The target is a PaaI family thioesterase from Eubacteriales.

Target sequence: MTAILLYHIHLLNLRFQSKCDKIYCSLNRMEMTAVKDKELAKEIEEILEDNRQQSERLNCRLNLQLVDCSREEGFVEFAFDVKEWCLNPYNGVHGGAICTLFDTGLGMGAVAITQKMVSTTDISVSFLKPMNGKRYIIRAEYTQIGRRMARSVGKAIDAETGVVCATSMASFVLTESRAKGLQV

Starting binder sequence: MKLLGTEEFQLKNDGKIINVRARLYEDPEGELSIYLMVEGEDITDSDMDVVMDWLNRFTDRALN

Backbone model:
């Protein structure tokens, strides 16, 4: 059975460890993901790679990581490690940042599934509980994919407790991208 | 993020082919991360031991 395993590995700051050659290869934290849909996962990872090239932009700063996906089941899941710059004055994830998480996560899933450029037409977010945890799963489900529109729902789930802290609905207009360059 | 290195590696073991890609990034705070993709059939702990040994050497190459 063919699988794709995705790892995000945090390295120690190695410039403080001048005498430890083995510690250079000692990994501080490693996160592994086995995804249901290998081909969709590759498409999503290329989007994430493009985000990483634009370090000052929100998509890169959020640094969402692929957890699982399936074109057949119509879902994509991302992990978000909470960043200090996302916090409100009470140490929870800021409401605006939560909206950005949904816009980014649901939008990237729409791009990967449809292979078209997308623009958000509407997004609504219900804030159910404070997001005081360290890591969240952003689950996107695509309830309708038409020729010109995609509709989706989202959940933000505390990765440690399983509690759903926020929900979202969003719609995207689909624009023919490089396919407008005739029959590429 | 700043891309510091990227390499691909193919592991052939017991008639299996396992494809590996690693990308090393530095974020604006100077923290280093590797994004590793491993694709293949019936990936075992033994296969992953080989992958991790290669990854350590990749890290050395990309940082030096």
């Amino acid at each position: 059975m063919t699988a794709i395993l995705l790892y995000h590995i945090h390295l120690l700051n190695l410039r403080f460890q001048s005498k430890c050659d083995k510690i250079y290869c000692s990994l501080n934290r490693m996160e592994m993901t086995a995804v249901k849909d290998k081909e969709l996962a590759k498409e999503i990872e290329e989007i994430l790679e493009d985000n990483r090239q634009q370090s000052e932009r929100l998509n890169c700063r959020l640094n969402l990581q692929l957890v699982d996906c399936s074109r057949e089941e119509g879902f994509v899941e991302f992990a978000f490690d909470v960043k200090e710059w996302c916090l409100n004055p009470y140490n929870g994830v800021h409401g605006g940042a939560i909206c950005t998480l949904f816009d980014t996560g649901l939008g990237m899933g729409a791009v990967a599934i449809t292979q078209k450029m997308v623009s958000t037409t509407d997004i609504s977010v219900s804030f159910l509980k404070p997001m005081n945890g360290k890591r969240y799963i952003i689950r996107a489900e695509y309830t309708q994919i038409g020729r010109r529109m995609a509709r989706s729902v989202g959940k933000a789930i505390d990765a440690e407790t399983g509690v759903v802290c926020a929900t979202s609905m969003a719609s995207f207009v689909l624009t023919e991208s490089r396919a407008k360059g005739l029959q590429v | 993020m700043k891309l510091l290195g990227t390499e691909e590696f193919q592991l052939k073991n017991d008639g299996k082919i396992i494809n590996v890609r690693a990308r090393l990034y530095e974020d604006p705070e100077g923290e280093l991360s590797i994004y590793l993709m491993v694709e293949g059939e019936d990936i075992t702990d033994s296969d992953m031991d080989v992958v991790m040994d290669w990854l350590n050497r990749f890290t050395d190459r990309a940082l030096n």

None of the binders described here has been made or assayed, and all structures and binding effects are predictions.

## Mutant 1: Y25E

In the starting design, the initial lead, Tyr25 hydrogen-bonds to target Glu49 and Gln53 and rests against Glu49 and Arg52. By the model's reckoning, Y25E is a far weaker binder. No reliable binding mode emerges, probably because the mutation removes the ring and brings a negative charge toward Glu49.

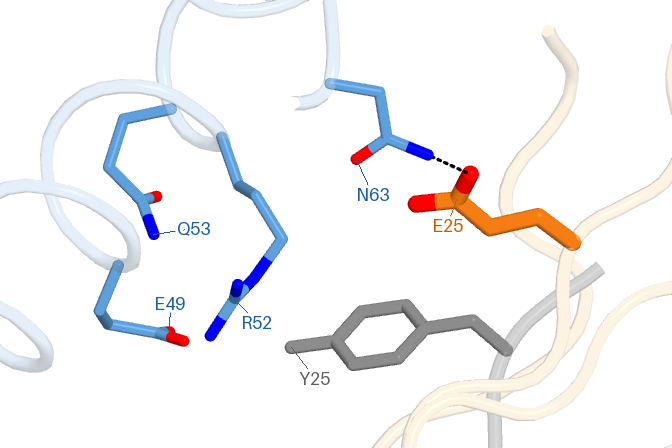
Y25E near target Glu49, Arg52, Gln53 and Asn63, with the old side chain gray, the new one orange and target residues blue. The close-ups each come from a single predicted structure, whose polar contacts are dashed; the description keeps to bonds found in a majority of the models.

## Mutant 2: Y35F

Binder Tyr35 lies against target His8 and Arg52 and hydrogen-bonds to His8 and Asn63. Predicted binding is essentially unchanged by Y35F, which is not adopted. Phenylalanine keeps the packing without the hydrogen bonds, suggesting that the hydroxyl is dispensable. Elsewhere, binder Thr59 meets target Ile23.

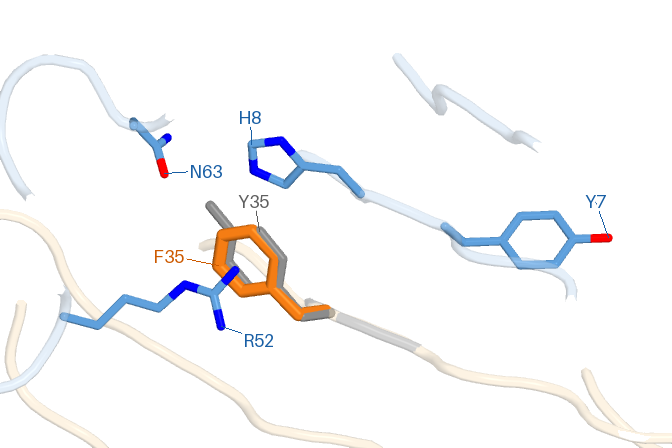
Y35F with target Tyr7, His8, Arg52 and Asn63.

## Mutant 3: R23W

Binder Arg23 lies alongside target Glu49 and forms a salt bridge with it. Against the current lead, R23W is predicted to be far weaker. The model cannot place it with confidence, plausibly because a bulky, neutral indole cannot complement this acidic stretch of helix.

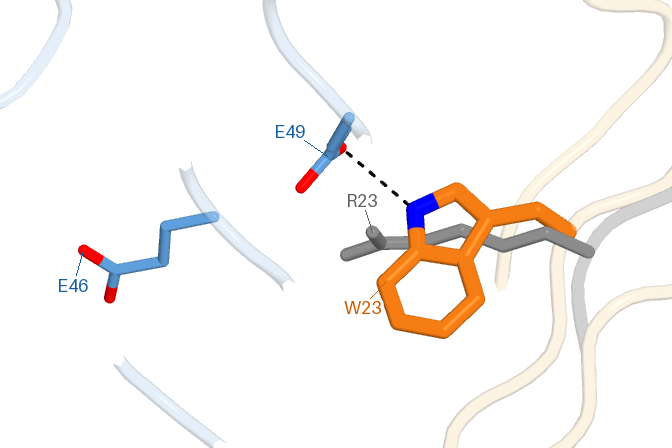
R23W with target Glu46 and Glu49.

## Mutant 4: E39D

Binder Glu39 contacts target Ile4 and forms salt bridges with Lys38 and Lys42. For E39D, the prediction is that it binds the target worse. Its placement is uncertain, but since the charge is conserved, aspartate may simply be too short to reach the lysines well.

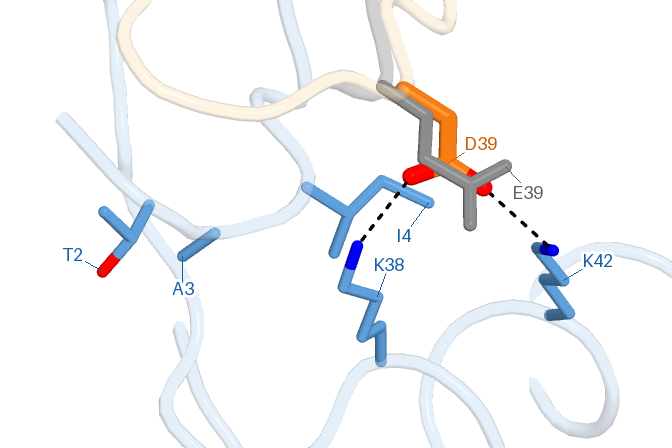
E39D with target Ile4, Lys38 and Lys42.

## Mutant 5: V38A

Binder Val38 pairs its backbone with target Leu5 and leans on Tyr7. The model rates V38A a weaker binder than the current lead. No well-defined complex results. Alanine can form the same backbone bonds, so lost nonpolar contact is a likely cause, perhaps with a lower preference for strand conformation.

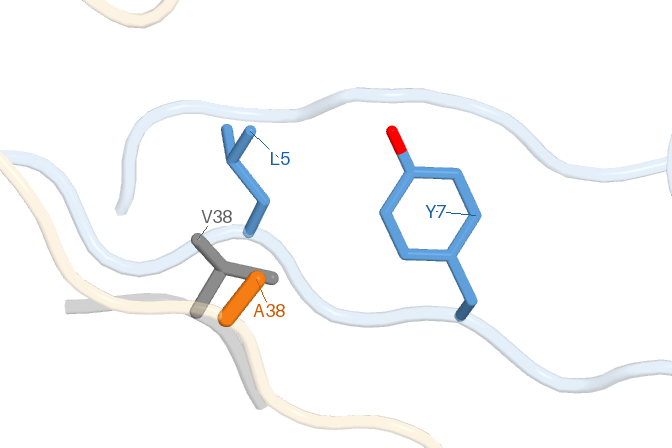
V38A with target Leu5 and Tyr7.

## Mutant 6: D42E

Asp42, in a binder loop, shares a backbone hydrogen bond with target Met1. In terms of computed binding, D42E is about unchanged, and the current lead stands. Glutamate only grazes Met1, which suggests that this peripheral bond contributes little.

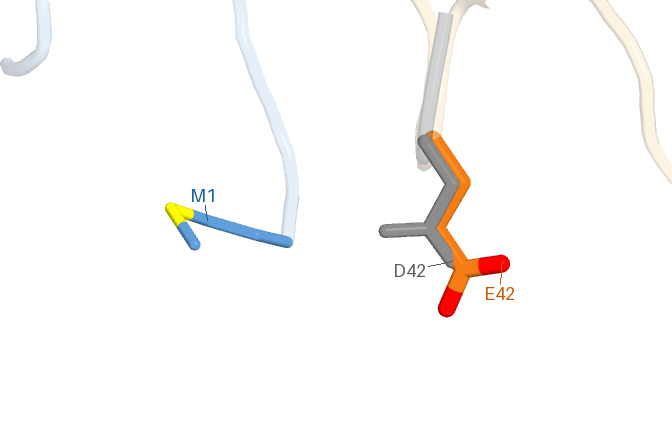
D42E with target Met1.

## Mutant 7: M37W

Binder Met37 sits among target Ile4, Leu6 and Glu45, between strand and helix. Relative to the current lead, M37W is modelled as weaker. Tryptophan keeps these partners and adds target Ala41 and Lys42, while binder Met1 and Leu63 reach target Ser55 and Ile23, respectively. The contacts do not explain the loss, though a rigid ring may fit less comfortably than flexible methionine.

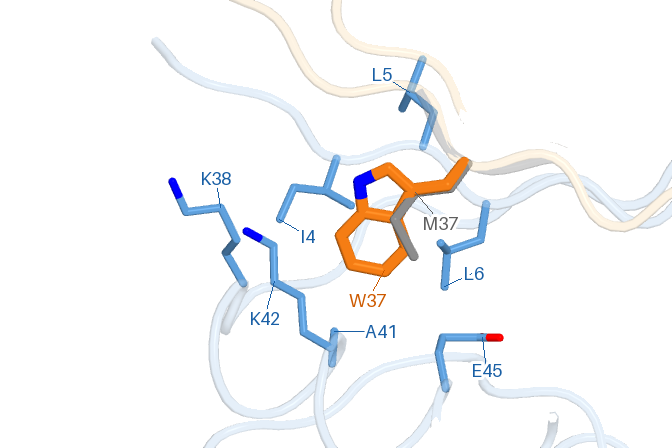
M37W with target Ile4, Leu6, Ala41, Lys42 and Glu45.

## Mutant 8: Y25N

Y25N puts a small amide in place of the binder ring that contacts target Glu49, Arg52 and Gln53. The expectation is that it binds much worse. It has no dependable placement. As asparagine is neutral, loss of the tyrosine, rather than repulsion alone, probably underlies both results at this position.

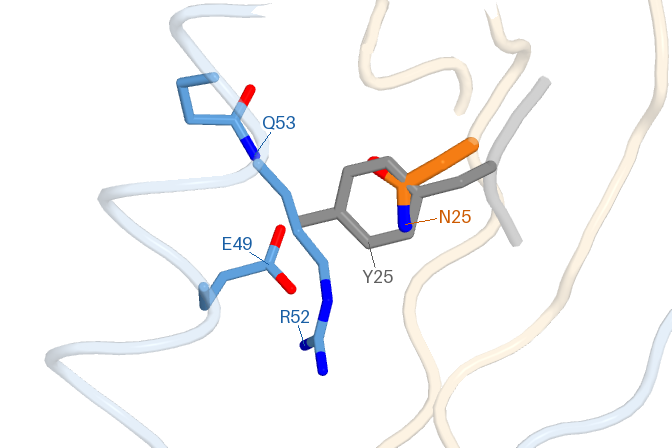
Y25N with target Glu49, Arg52 and Gln53.

## Mutant 9: L36Y

Binder Leu36 meets target Tyr7 through both backbone pairing and packing. By the model's estimate, L36Y is a weaker binder than the current lead. Tyrosine keeps these contacts and adds target Ile9, but the binder shifts. Its Asp45 and Asp49 form salt bridges with target Arg29, its Met48 moves from target Tyr7 to Met32, and its Tyr25 loses target Gln53. The larger ring may force a less favorable fit.

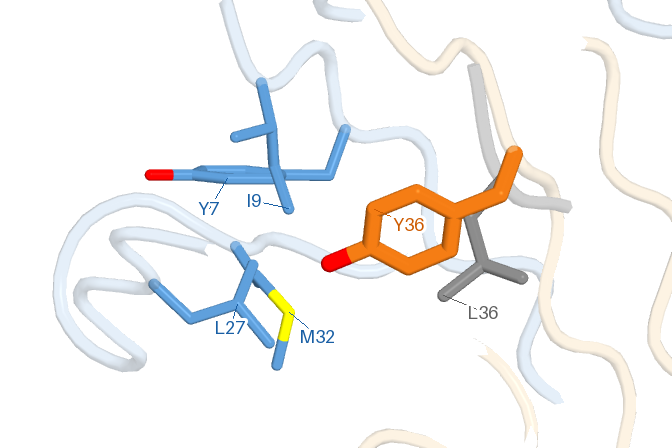
L36Y with target Tyr7, Ile9, Leu27 and Met32.

## Mutant 10: Y35Q

Y35Q replaces the binder tyrosine that engages target His8, Arg52 and Asn63. Predicted binding is severely impaired, and no convincing complex forms. Given that phenylalanine is tolerated, the aromatic ring appears to matter more here than hydrogen bonding.

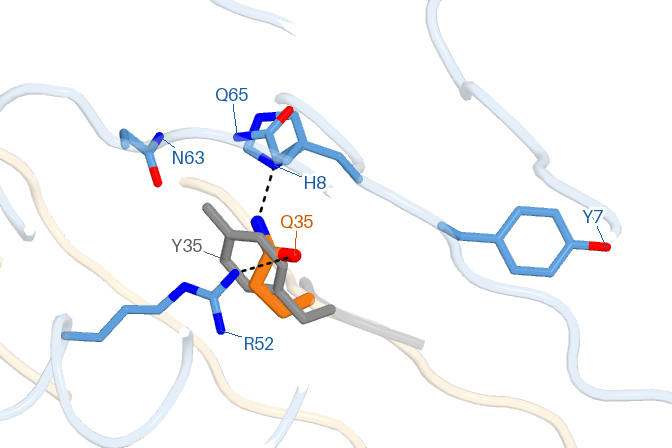
Y35Q with target His8, Arg52 and Asn63.

## Mutant 11: I43N

Ile43, in a binder loop, nestles against target Leu5. Compared with the current lead, I43N is computed to be far weaker. Its position on the target is unresolved, and a polar amide is presumably a poor partner for leucine.

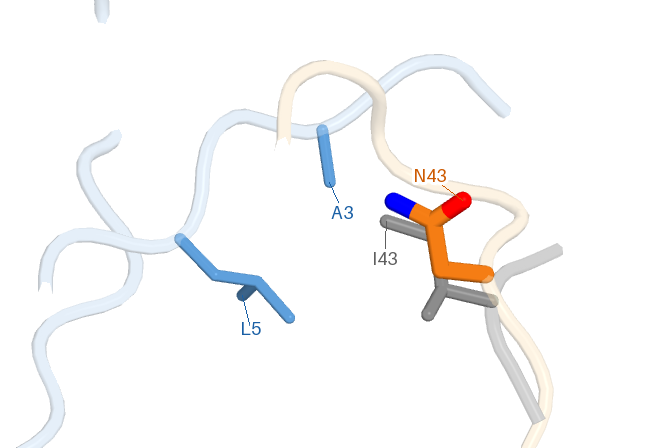
I43N laid onto the earlier design's pose, with target Ala3 and Leu5.

## Mutant 12: P28E

Pro28 occupies a binder loop and has no lasting contact with the target. For P28E, the prediction is that it binds far better, and it becomes the current lead. Glu28 hydrogen-bonds to target Ser55, despite the like charge of nearby Glu56. The backbone of binder Met1 also bonds to Ser55, and binder Asn64 touches target Lys22 and bonds to the Ile23 backbone, while binder Tyr25 loses target Gln53. The gain may reflect these new bonds, release of proline's constraint on the loop, or both.

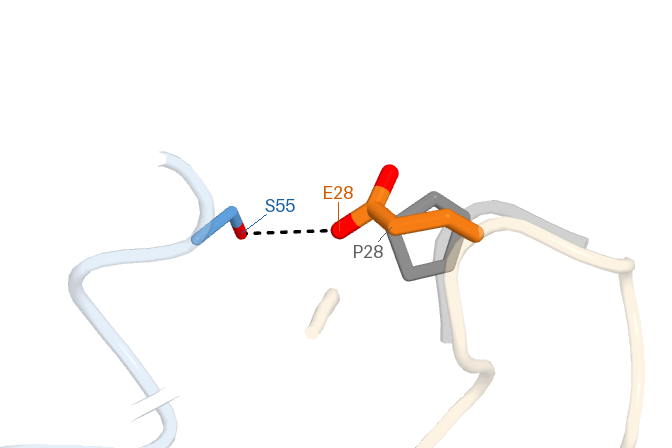
P28E with target Ser55.

## Mutant 13: I43F

With P28E in place, I43F enlarges the binder side chain that meets target Leu5. The model judges it a far weaker binder than the current lead. Phenylalanine touches target Ala3 and Leu5, and binder Met48 also reaches Leu5, but binder Glu39 loses its packing against target Lys38 and binder Asn64 its bond to target Ile23. Taken with I43N, this suggests that shape matters as well as hydrophobicity.

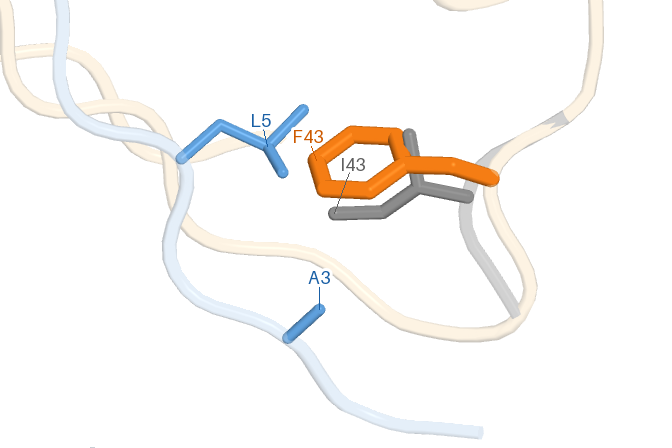
I43F with target Ala3 and Leu5.

## Mutant 14: N56Q

Asn56, on the binder helix, makes no consistent target contact. Modelled binding is improved by N56Q, which joins P28E in the current lead. Gln56 just brushes target Cys25, binder Leu63 settles against target Ile23, and binder Glu28 is no longer close to target Glu56. The longer amide may help seat the helix.

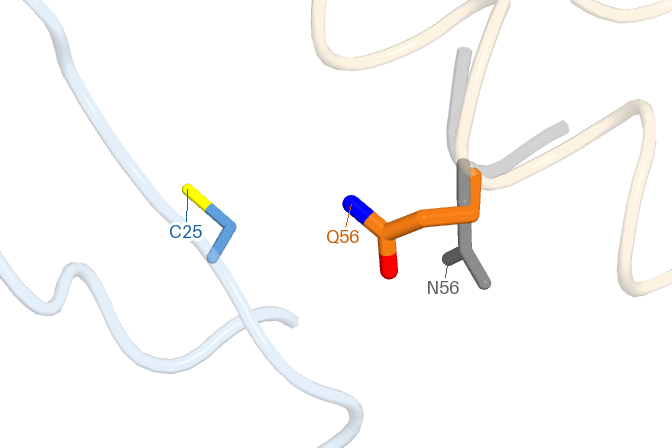
N56Q with target Cys25.

## Mutant 15: M1Q

Binder Met1 bonds through its backbone to target Arg52 and Ser55 and lies against Arg52 and Asn63. Against the current lead, M1Q is predicted to be equivalent, and it is not retained. Glutamine keeps the backbone bonds and Arg52 packing and now hydrogen-bonds to Asn63, while binder Glu28 and Glu39 approach like charges at target Glu56 and Glu39. The backbone probably does most of the work here.

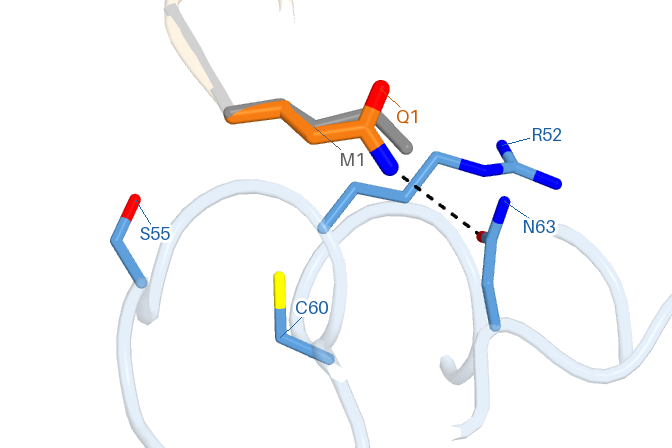
M1Q with target Arg52, Ser55, Cys60 and Asn63.

## Mutant 16: Y25E

Y25E recurs in the P28E+N56Q background, where binder Tyr25 still engages target Glu49 and Arg52 but no longer bonds to Gln53. The mutant is again expected to bind much worse, and it cannot be placed reliably. The tyrosine's value therefore seems to lie with Glu49 and Arg52.

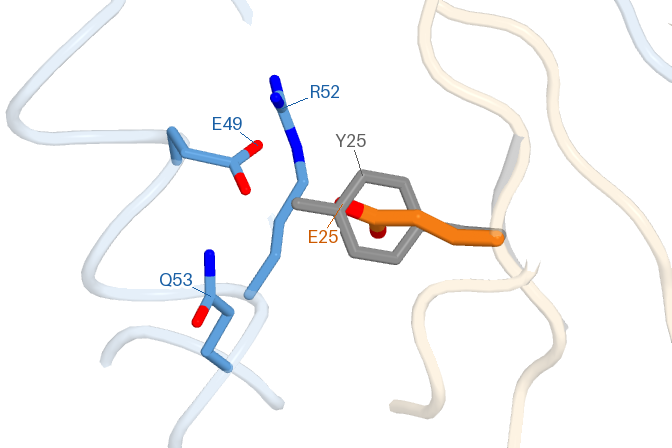
Y25E laid onto the earlier design's pose, with target Glu49, Arg52 and Gln53.

## Mutant 17: L55V

Leu55, on the binder helix, makes only glancing contact with target Ile9. By the model's reckoning, L55V is a stronger binder than the current lead, and it is kept. Valine's own contact remains marginal, but binder Ile34 now rests against Ile9, and binder Glu28 is again near target Glu56. The smaller side chain may act indirectly, letting neighboring residues fit more closely.

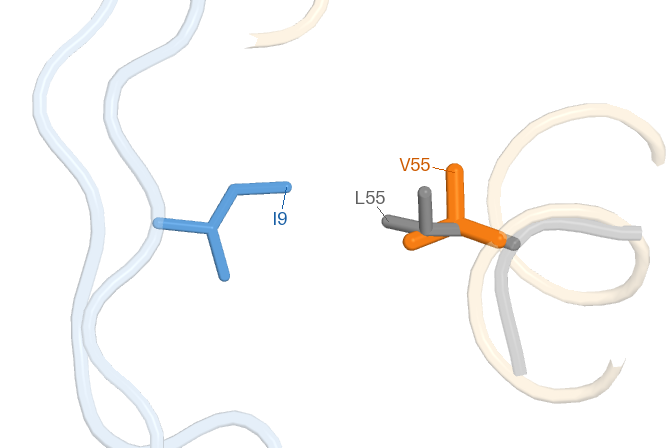
L55V with target Ile9.

## The resulting design

The best design overall is P28E+L55V+N56Q, which has a confidently modelled interface and is predicted to bind far better than the start.

Final binder sequence: MKLLGTEEFQLKNDGKIINVRARLYEDEEGELSIYLMVEGEDITDSDMDVVMDWVQRFTDRALN

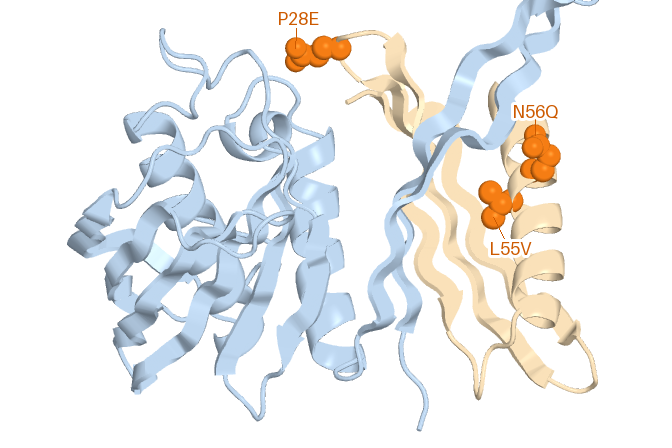
The final complex, with the target pale blue, the binder pale orange and side chains that differ from the start as orange spheres.

The predictions favor a binder strand, here Leu32 to Val38, that pairs its backbone with the target strand from Leu5 to Leu11. Nonpolar side chains of moderate size at binder positions 32, 34, 36, 37, 38 and 43 cover that strand. Beside target Arg52, the model prefers the binder's tyrosine at 25 and an aromatic ring at 35. It also favors long, complementary charges: binder Arg23 toward target Glu46 and Glu49, and binder Glu39 toward target Lys38 and Lys42.

The predicted gains come from binder positions that initially make little contact, with glutamate at 28, valine at 55 and glutamine at 56. In the final model Gln56 bonds to the backbone of target Cys25, whereas Glu28 no longer bonds to target Ser55, so its benefit may be indirect. Binder positions 1 and 42 tolerate the substitutions tried. The predictions argue against removing the rings at 25 and 35, replacing Arg23 with a bulky neutral residue, shortening Val38 or Glu39, making Ile43 polar, or introducing aromatic bulk at 36, 37 or 43, even where it adds contacts.